Biochemist: The target is a fungal DOPA 4,5-dioxygenase: MADPSLYTYPSPLKGYEDLPTLPDEKNDSGPNAKSYINPPSATKSSAYTQFPSPITNGTRGGFDIHIYFQQTSESQTTYAKQLHERIRREFPELRVYSLFERPIGPHPIGMFEVNVFTPEQFGAFVSWLVVWRGPLSALVHPNTGEDLRDHSQRATWLGQPFPLDLGLLRELTSKA

The starting nanobody, numbered sequentially like the target, is: EVQLVESGGGLVQAGGSLRLSCVASGITLNDYLQAWYRQPPGNERDWVATIYKGFPSYADSVKGRFTVSRDNAKNTLYLQMNSLEPEDTATYYCWDDDYSIWGQGTLVTVSS

A model of the two together, with the target as the first chain:
Amino acid sequence: MADPSLYTYPSPLKGYEDLPTLPDEKNDSGPNAKSYINPPSATKSSAYTQFPSPITNGTRGGFDIHIYFQQTSESQTTYAKQLHERIRREFPELRVYSLFERPIGPHPIGMFEVNVFTPEQFGAFVSWLVVWRGPLSALVHPNTGEDLRDHSQRATWLGQPFPLDLGLLRELTSKA
Amino acid sequence: EVQLVESGGGLVQAGGSLRLSCVASGITLNDYLQAWYRQPPGNERDWVATIYKGFPSYADSVKGRFTVSRDNAKNTLYLQMNSLEPEDTATYYCWDDDYSIWGQGTLVTVSS
């Protein structure tokens, strides 16, 4: 049975309902010209330095980034191996796993994985990957402890998405 | 002193069962990827089973008969082998992807 909670969301204003109406004034000049004047805050969002709840940021970090390649394509396999090496040279501080030239777990084709542990790593790596992924798609998903939701509702794709084996994830969750 | 040590091999009759263990020392098995391979006499090493972040997968020849699992508290990878066939005769090796290391192997002999 499909889990209905995967299709419902709390309001993004939860906890903010009693605040004054935001102003409609816009900036006249400067880098934010013609955009809203936002009320100032005494501190920046904690999201600049820590991944927001419910991301756990445990032993695998806050996000897994899976880069996919059609392992039966010589050109895609070559590109994936070159990208893997480039990532290791560009970001030696990141956790970069081995390439798998076959389906594994919920992943339907070849892939390799990168973990990121801070918002700084996430911002640098993901923006860089937008430029350098070439013909390869990437799945970006958080680690929250809810594997099915993390690979579906909370997933983001760079490039064309691939169908993950979500049935496998449902089976593991239902047996818990 | 990083090593994996397999045990639990031996002689068993066809249709029987064995449970292999792979104990890690000098490293901690994490939740990424571990695997079992086997090398039949006179042949190359063949993939048997993988456990990837809790998701098991199996070669077609063992699916339904073998079960891979990991006990993190004991730092041990297991392979439960049921309904053994003479074609399962091989030296069985465990492998850990994070450290790119192999165990020394444990011999399983299945007689008819």
């Amino acid at each position: 049975m499909a889990d209905p909670s995967l299709y419902t969301y709390p309001s993004p204003l939860k906890g903010y309902e009693d605040l004054p109406t935001l102003p409609d004034e816009k900036n006249d000049s400067g880098p934010n010209a013609k955009s809203y004047i936002n009320p100032p805050s005494a501190t920046k969002s904690s999201a600049y330095t820590q991944f927001p709840s419910p991301i756990t940021n445990g032993t695998r970090g806050g996000f897994d980034i899976h880069i996919y390649f059609q392992q039966t394509s010589e050109s895609q396999t070559t590109y994936a191996k070159q990208l893997h090496e480039r990532i290791r040279r560009e970001f030696p501080e990141l956790r970069v796993y081995s390439l798998f030239e076959r389906p594994i777990g919920p992943h339907p084709i070849g892939m390799f994985e990168v973990n990121v542990f801070t918002p700084e790593q996430f911002g640098a790596f993901v923006s860089w990957l937008v430029v350098w992924r070439g013909p390869l798609s990437a799945l970006v998903h958080p680690n929250t402890g809810e594997d099915l939701r993390d690979h579906s509702q909370r997933a983001t794709w760079l490039g064309q998405p691939f169908p993950l084996d979500l049935g496998l994830l449902r089976e593991l969750t239902s047996k818990a | 002193e990083v090593q994996l040590v397999e045990s639990g091999g031996g002689l068993v009759q066809a249709g029987g069962s064995l449970r292999l263990s792979c104990v890690a020392s000098g490293i901690t098995l994490n939740d990424y990827l571990q695997a079992w391979y086997r090398q039949p006499p006179g042949n190359e090493r063949d993939w048997v089973a993988t456990i990837y972040k809790g998701f098991p997968s199996y070669a077609d020849s063992v699916k339904g008969r073998f079960t891979v699992s990991r006990d993190n508290a004991k730092n041990t990878l297991y392979l439960q082998m049921n309904s053994l066939e003479p074609e399962d005769t091989a030296t069985y090796y465990c492998w850990d992807d994070d450290y790119s290391i192999w165990g020394q192997g444990t011999l399983v002999t299945v007689s008819s």

Structural biologist: All the structures and binding outcomes here are computed, not measured.

Biochemist: True or false: giving the binder isoleucine in place of Tyr32 and aspartate in place of Phe55 strengthens predicted binding.

Structural biologist: False; it gets far weaker, with no reliable pose. Tyr32, in CDR1, originally rests against the target's Tyr97, Phe100 and Glu113. Phe55, in CDR2, covers the target's Gly105, Pro106 and helical Leu168, Leu169 and Leu172. Burying a charge in that greasy patch is probably costly, though the mutations aren't tested separately.

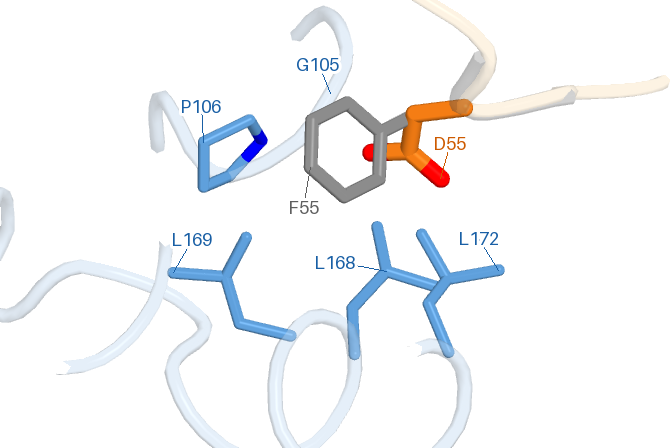
Aspartate in place of Phe55, laid onto the earlier pose near Pro106, Leu168, Leu169 and Leu172, with the old side chain gray, the new orange and target residues blue. Each close-up shows one of several predicted models, with close polar atoms joined by dashes; only those that persist from model to model count as bonds in the text.

Biochemist: With tryptophan in place of Leu33 and leucine in place of Gly54, would predicted binding suffer?

Structural biologist: No, it holds steady. Tryptophan keeps Leu33's contact with the target's Phe100 and trades Ile104 for Ser98. Leucine leans on the target's Leu172, which glycine only grazes. The extra bulk fits without evident benefit, so the starting design stays.

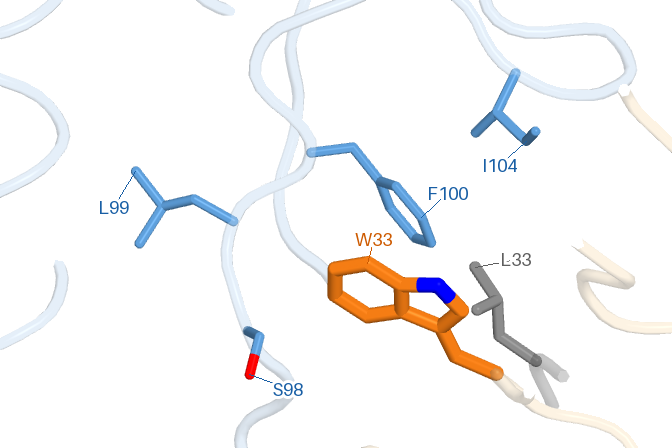
Tryptophan in place of Leu33, beside the target's Ser98, Phe100 and Ile104.

Biochemist: What do phenylalanine in place of Tyr32 and isoleucine in place of Leu33 do to the complex?

Structural biologist: They are predicted to weaken it, and the pose becomes uncertain. One removes a hydroxyl; the other moves a branch nearer the backbone, which may spoil the fit against the target's Phe100 and Ile104.

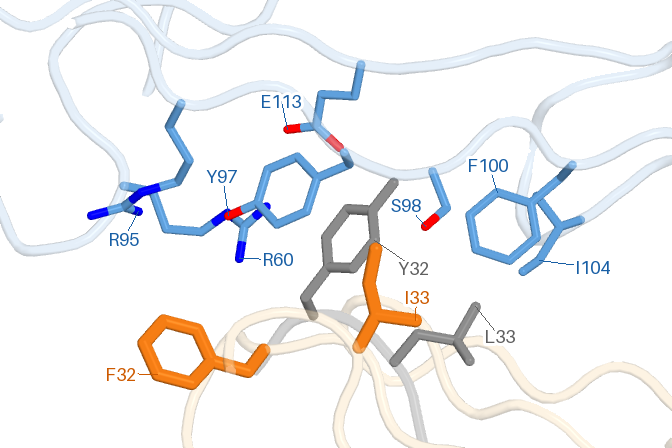
Phenylalanine in place of Tyr32 and isoleucine in place of Leu33, near the target's Tyr97, Phe100 and Ile104.

Biochemist: Are serine in place of Thr50 and methionine in place of Phe55 bad news?

Structural biologist: Neither good nor bad, by prediction. Serine, a methyl shorter, only brushes the target's Ile104, which threonine sits against. Methionine reaches the same target residues as Phe55, suggesting that this patch needs nonpolar bulk but not necessarily a ring.

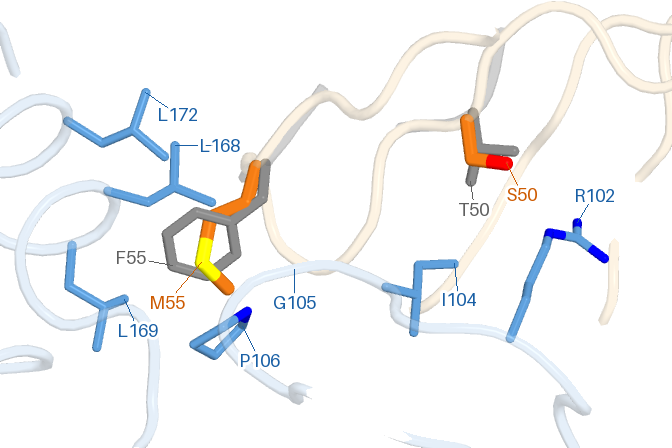
Methionine in place of Phe55 and serine in place of Thr50, by the target's Ile104, Pro106 and Leu168.

Biochemist: True or false: leucine in place of Tyr52 with threonine in place of Asp97 improves predicted binding.

Structural biologist: False; it falls sharply, leaving no trustworthy pose. Tyr52 lies against the target's Ile104, Gly105, His107 and Met111 and hydrogen-bonds to His107 and Glu113, bonds a leucine side chain cannot make. The binder's Asp97, in CDR3, hydrogen-bonds to the target's Ser98, so either mutation could matter.

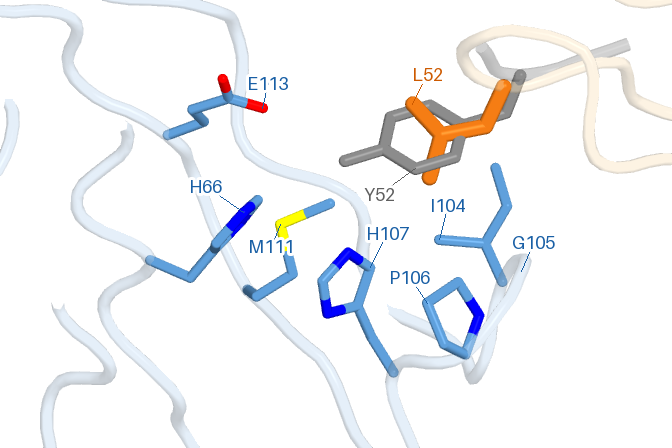
Leucine in place of Tyr52, among the target's Ile104, His107, Met111 and Glu113.

Biochemist: Would asparagine in place of the binder's Tyr99 and glycine in place of its Ser100 hurt?

Structural biologist: No, predicted binding stays level. Neither CDR3 position touches the target consistently, before or after, which probably explains the tolerance. The binder's Tyr32 slips away from the target's Glu113 at no apparent cost.

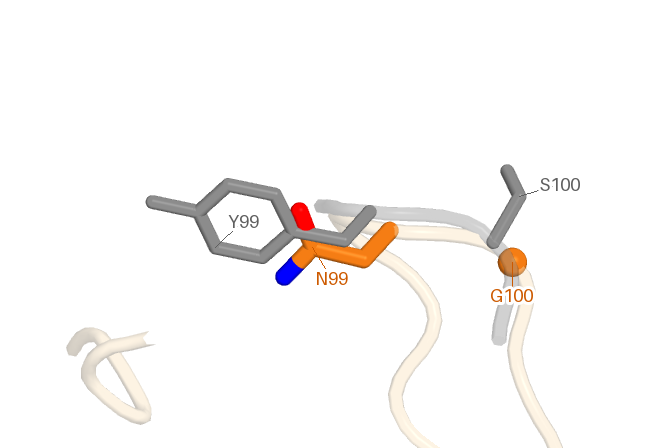
Asparagine in place of Tyr99 and glycine in place of Ser100, with no target residue close enough to draw.

Biochemist: How does the complex respond to tryptophan in place of Tyr32 and glutamate in place of Tyr52?

Structural biologist: It is modelled as weaker, with no dependable pose. Glutamate would put a negative charge where Tyr52 hydrogen-bonds to the target's Glu113, inviting repulsion. Tryptophan might also crowd the space beside the target's Tyr97.

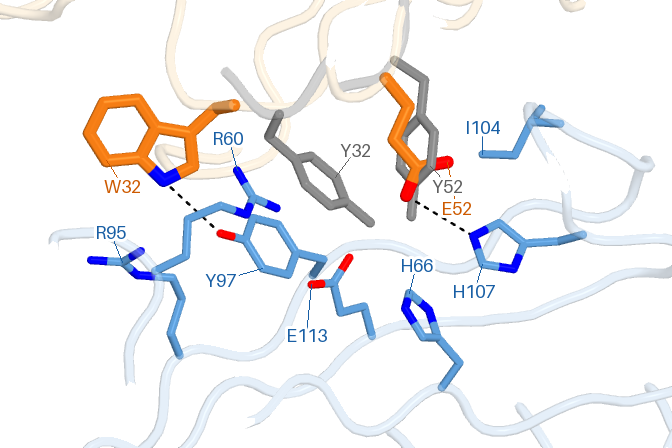
Glutamate in place of Tyr52 and tryptophan in place of Tyr32, near the target's Tyr97, His107 and Glu113.

Biochemist: Is it bad news to have glutamine in place of Lys53 and tryptophan in place of Asp97?

Structural biologist: Yes, predicted binding is far worse and the pose is unresolved. Although close to the target's positive Arg60, Lys53 forms salt bridges with its Asp64 and Glu113, which neutral glutamine cannot replace. Tryptophan also removes the carboxylate that bonds to the target's Ser98, so the blame may be shared.

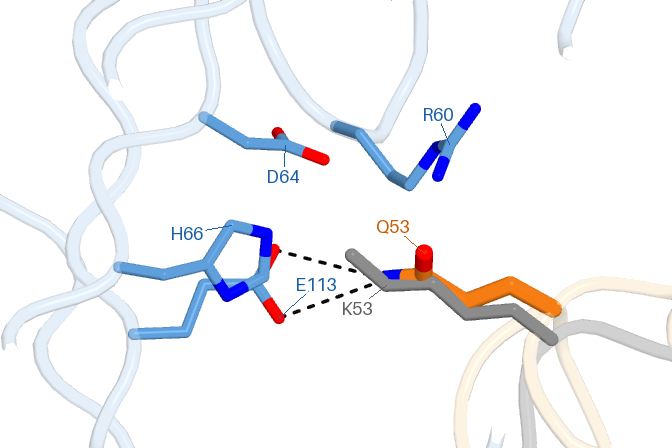
Glutamine in place of Lys53, near the target's Arg60, Asp64 and Glu113.

Biochemist: True or false: phenylalanine in place of Tyr32 plus valine in place of Thr50 tightens the modelled complex.

Structural biologist: False; it is essentially unchanged. Phenylalanine keeps only the target's Tyr97, valine retains Ile104, and the binder's Asp31 loses its salt bridge to the target's Arg60. Tyr32's hydroxyl looks dispensable, hinting that isoleucine at 33 is the trouble in the earlier pairing.

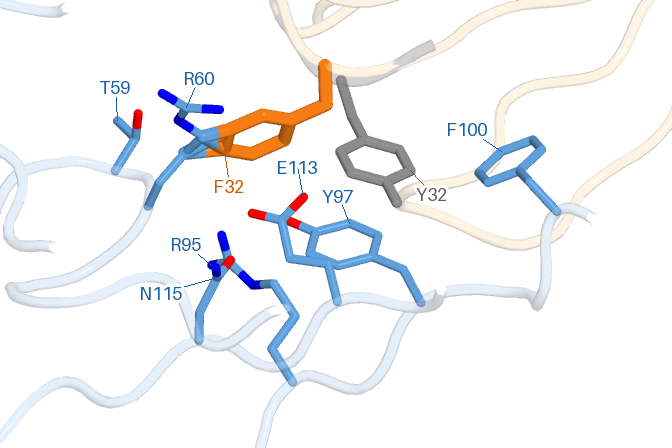
Phenylalanine in place of Tyr32, near the target's Arg60, Tyr97 and Glu113.

Biochemist: If the binder had tryptophan in place of Tyr52 and tyrosine in place of Phe55, would binding suffer?

Structural biologist: Yes, the prediction worsens, and no pose is convincing. Both stay aromatic, but tryptophan probably cannot reproduce Tyr52's hydrogen-bond geometry, and tyrosine brings a hydroxyl to the target's leucine patch.

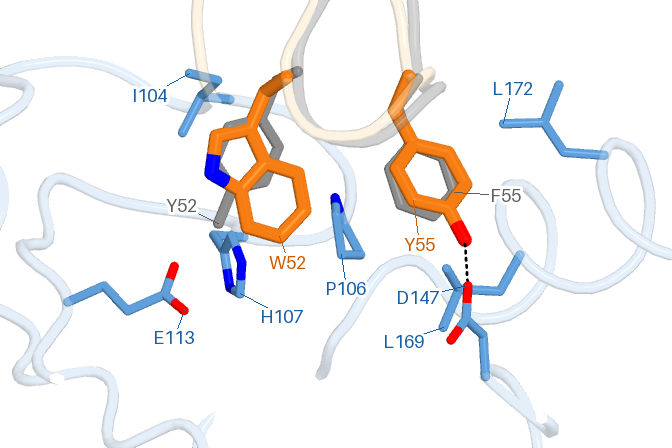
Tryptophan in place of Tyr52 and tyrosine in place of Phe55, near the target's His107, Glu113, Leu169 and Leu172.

Biochemist: What do isoleucine in place of Tyr32 and phenylalanine in place of Leu33 do?

Structural biologist: They strengthen the predicted complex, and this mutant becomes the best design so far. Isoleucine keeps the target's Tyr97 and exchanges Phe100 and Glu113 for Arg60. Phenylalanine gives up Ile104 but meets both Tyr97 and Phe100, plausibly a good aromatic fit. The binder's Trp47, Thr50 and Ser57 also close around the target's Phe100. Since isoleucine works here, aspartate at 55 is the likelier culprit in the first mutant.

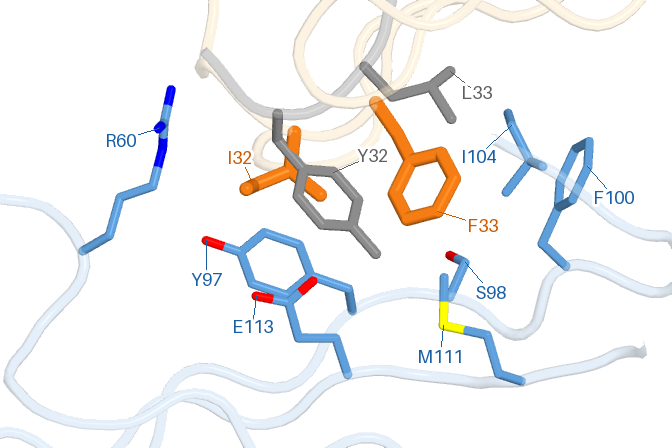
Isoleucine in place of Tyr32 and phenylalanine in place of Leu33, by the target's Arg60, Tyr97 and Phe100.

Biochemist: On that design, are phenylalanine in place of Leu29 and arginine in place of Tyr58 bad news?

Structural biologist: Yes, a large predicted loss, with no credible pose. Leu29 has no lasting target contact, and Tyr58 hydrogen-bonds to the target's Arg102 through backbone. Arginine might repel Arg102, but the contacts don't settle the cause.

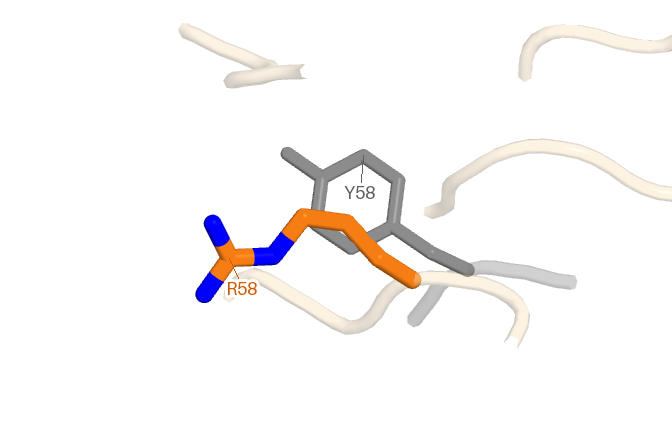
Arginine in place of Tyr58, with no target residue near enough to draw.

Biochemist: True or false: aspartate in place of Ser57 with arginine in place of Tyr58 raises predicted affinity.

Structural biologist: False; it matches the best design so far, which stays. Aspartate keeps Ser57's contact with the target's Ile104, loses Phe100 and forms a salt bridge with Arg102. Arginine merely skims Arg102, without the backbone hydrogen bond. The neighboring acid may offset its charge.

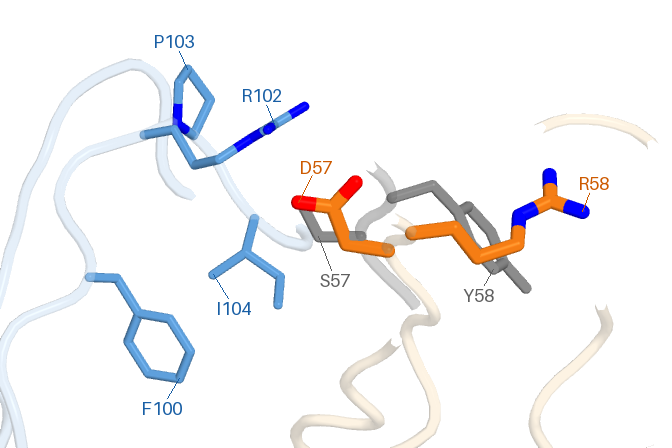
Aspartate in place of Ser57 and arginine in place of Tyr58, near the target's Phe100, Arg102 and Ile104.

Biochemist: Would binding suffer with phenylalanine in place of Leu29 and proline in place of Asp31?

Structural biologist: No, it is predicted to improve greatly, making this the best design so far. Phenylalanine settles against the target's Thr59, Arg60 and Arg95, where leucine has no steady contact. Proline gives up Asp31's salt bridge and hardly reaches Arg60, but may stiffen CDR1 helpfully. The binder's Asp97 and Asp98 gain contact with the target's Tyr97, while Tyr52 loses His107. Credit goes to the pair, since phenylalanine at 29 fares badly alongside arginine at 58.

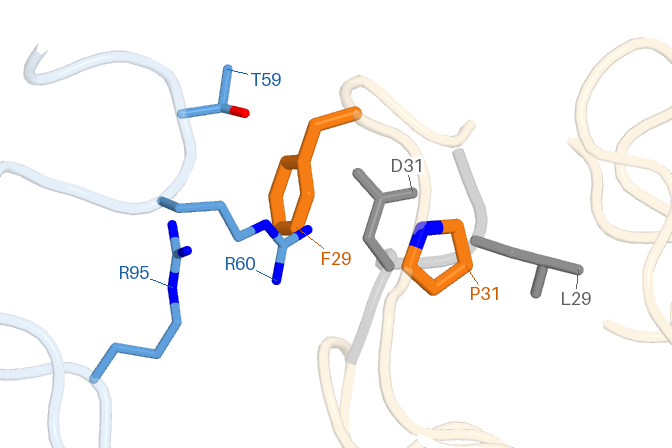
Phenylalanine in place of Leu29 and proline in place of Asp31, with the old binder laid onto the new pose by the target's Thr59, Arg60 and Arg95.

Biochemist: From there, what do tyrosine in place of Ile32 and leucine in place of Phe33 do?

Structural biologist: Restoring these original residues greatly weakens the predicted complex. Tyrosine hydrogen-bonds to the target's Glu113, and Tyr52 regains its bond to His107. But leucine keeps only the target's Phe100, losing Tyr97 and Ser98. The binder's Trp47 and Thr50 leave Phe100, and Phe29 leaves the target's Arg95. That packing seems to outweigh the added hydrogen bonds.

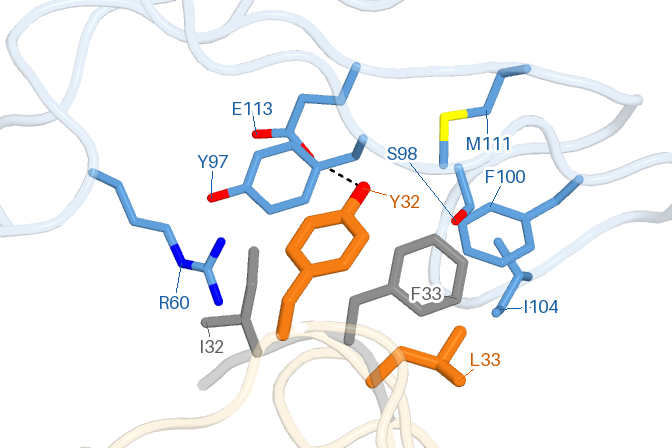
Tyrosine in place of Ile32 and leucine in place of Phe33, near the target's Tyr97, Phe100 and Glu113.

Biochemist: Which design is best overall?

Structural biologist: The one carrying Phe29, Pro31, Ile32 and Phe33, all in CDR1. It has a confidently modelled interface and is predicted to bind far better than the start: EVQLVESGGGLVQAGGSLRLSCVASGITFNPIFQAWYRQPPGNERDWVATIYKGFPSYADSVKGRFTVSRDNAKNTLYLQMNSLEPEDTATYYCWDDDYSIWGQGTLVTVSS

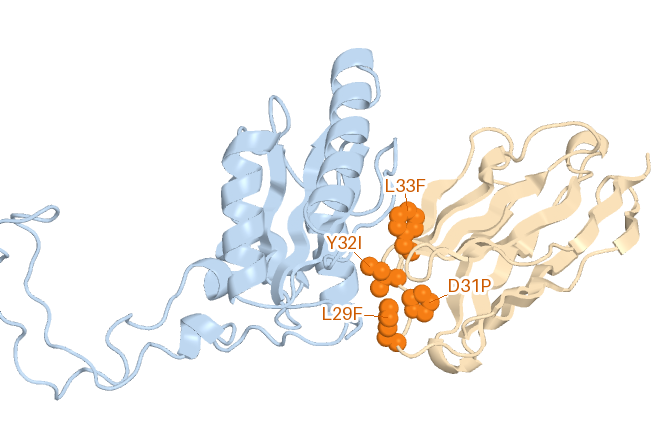
The final complex, target pale blue and binder pale orange, with side chains that differ from the start as orange spheres.

Biochemist: So what does this target want from a binder?

Structural biologist: The predictions favor nonpolar CDR1 side chains, taken in pairs. Ile32 with Phe33 covers the target's Tyr97 and Phe100, and Phe29, accompanied by Pro31, lies against its Thr59, Arg60 and Arg95.

In CDR2, they favor tyrosine at 52 and a positive lysine at 53, facing the target's Glu113 and, for lysine, Asp64. Position 55 suits phenylalanine or methionine over the target's leucine patch. In CDR3, Asp97 hydrogen-bonds to the target's Ser98, while Asp98 engages its Arg60 and Tyr97. Binder positions 50, 54, 99 and 100 tolerate the mutations tried.

The predictions argue against replacing Tyr52, Lys53 or Asp97, adding charge or a hydroxyl at 55, putting isoleucine at 33, or placing arginine at 58 without an acidic neighbor. Every mutant pairs two mutations, so each of these warnings is an inference.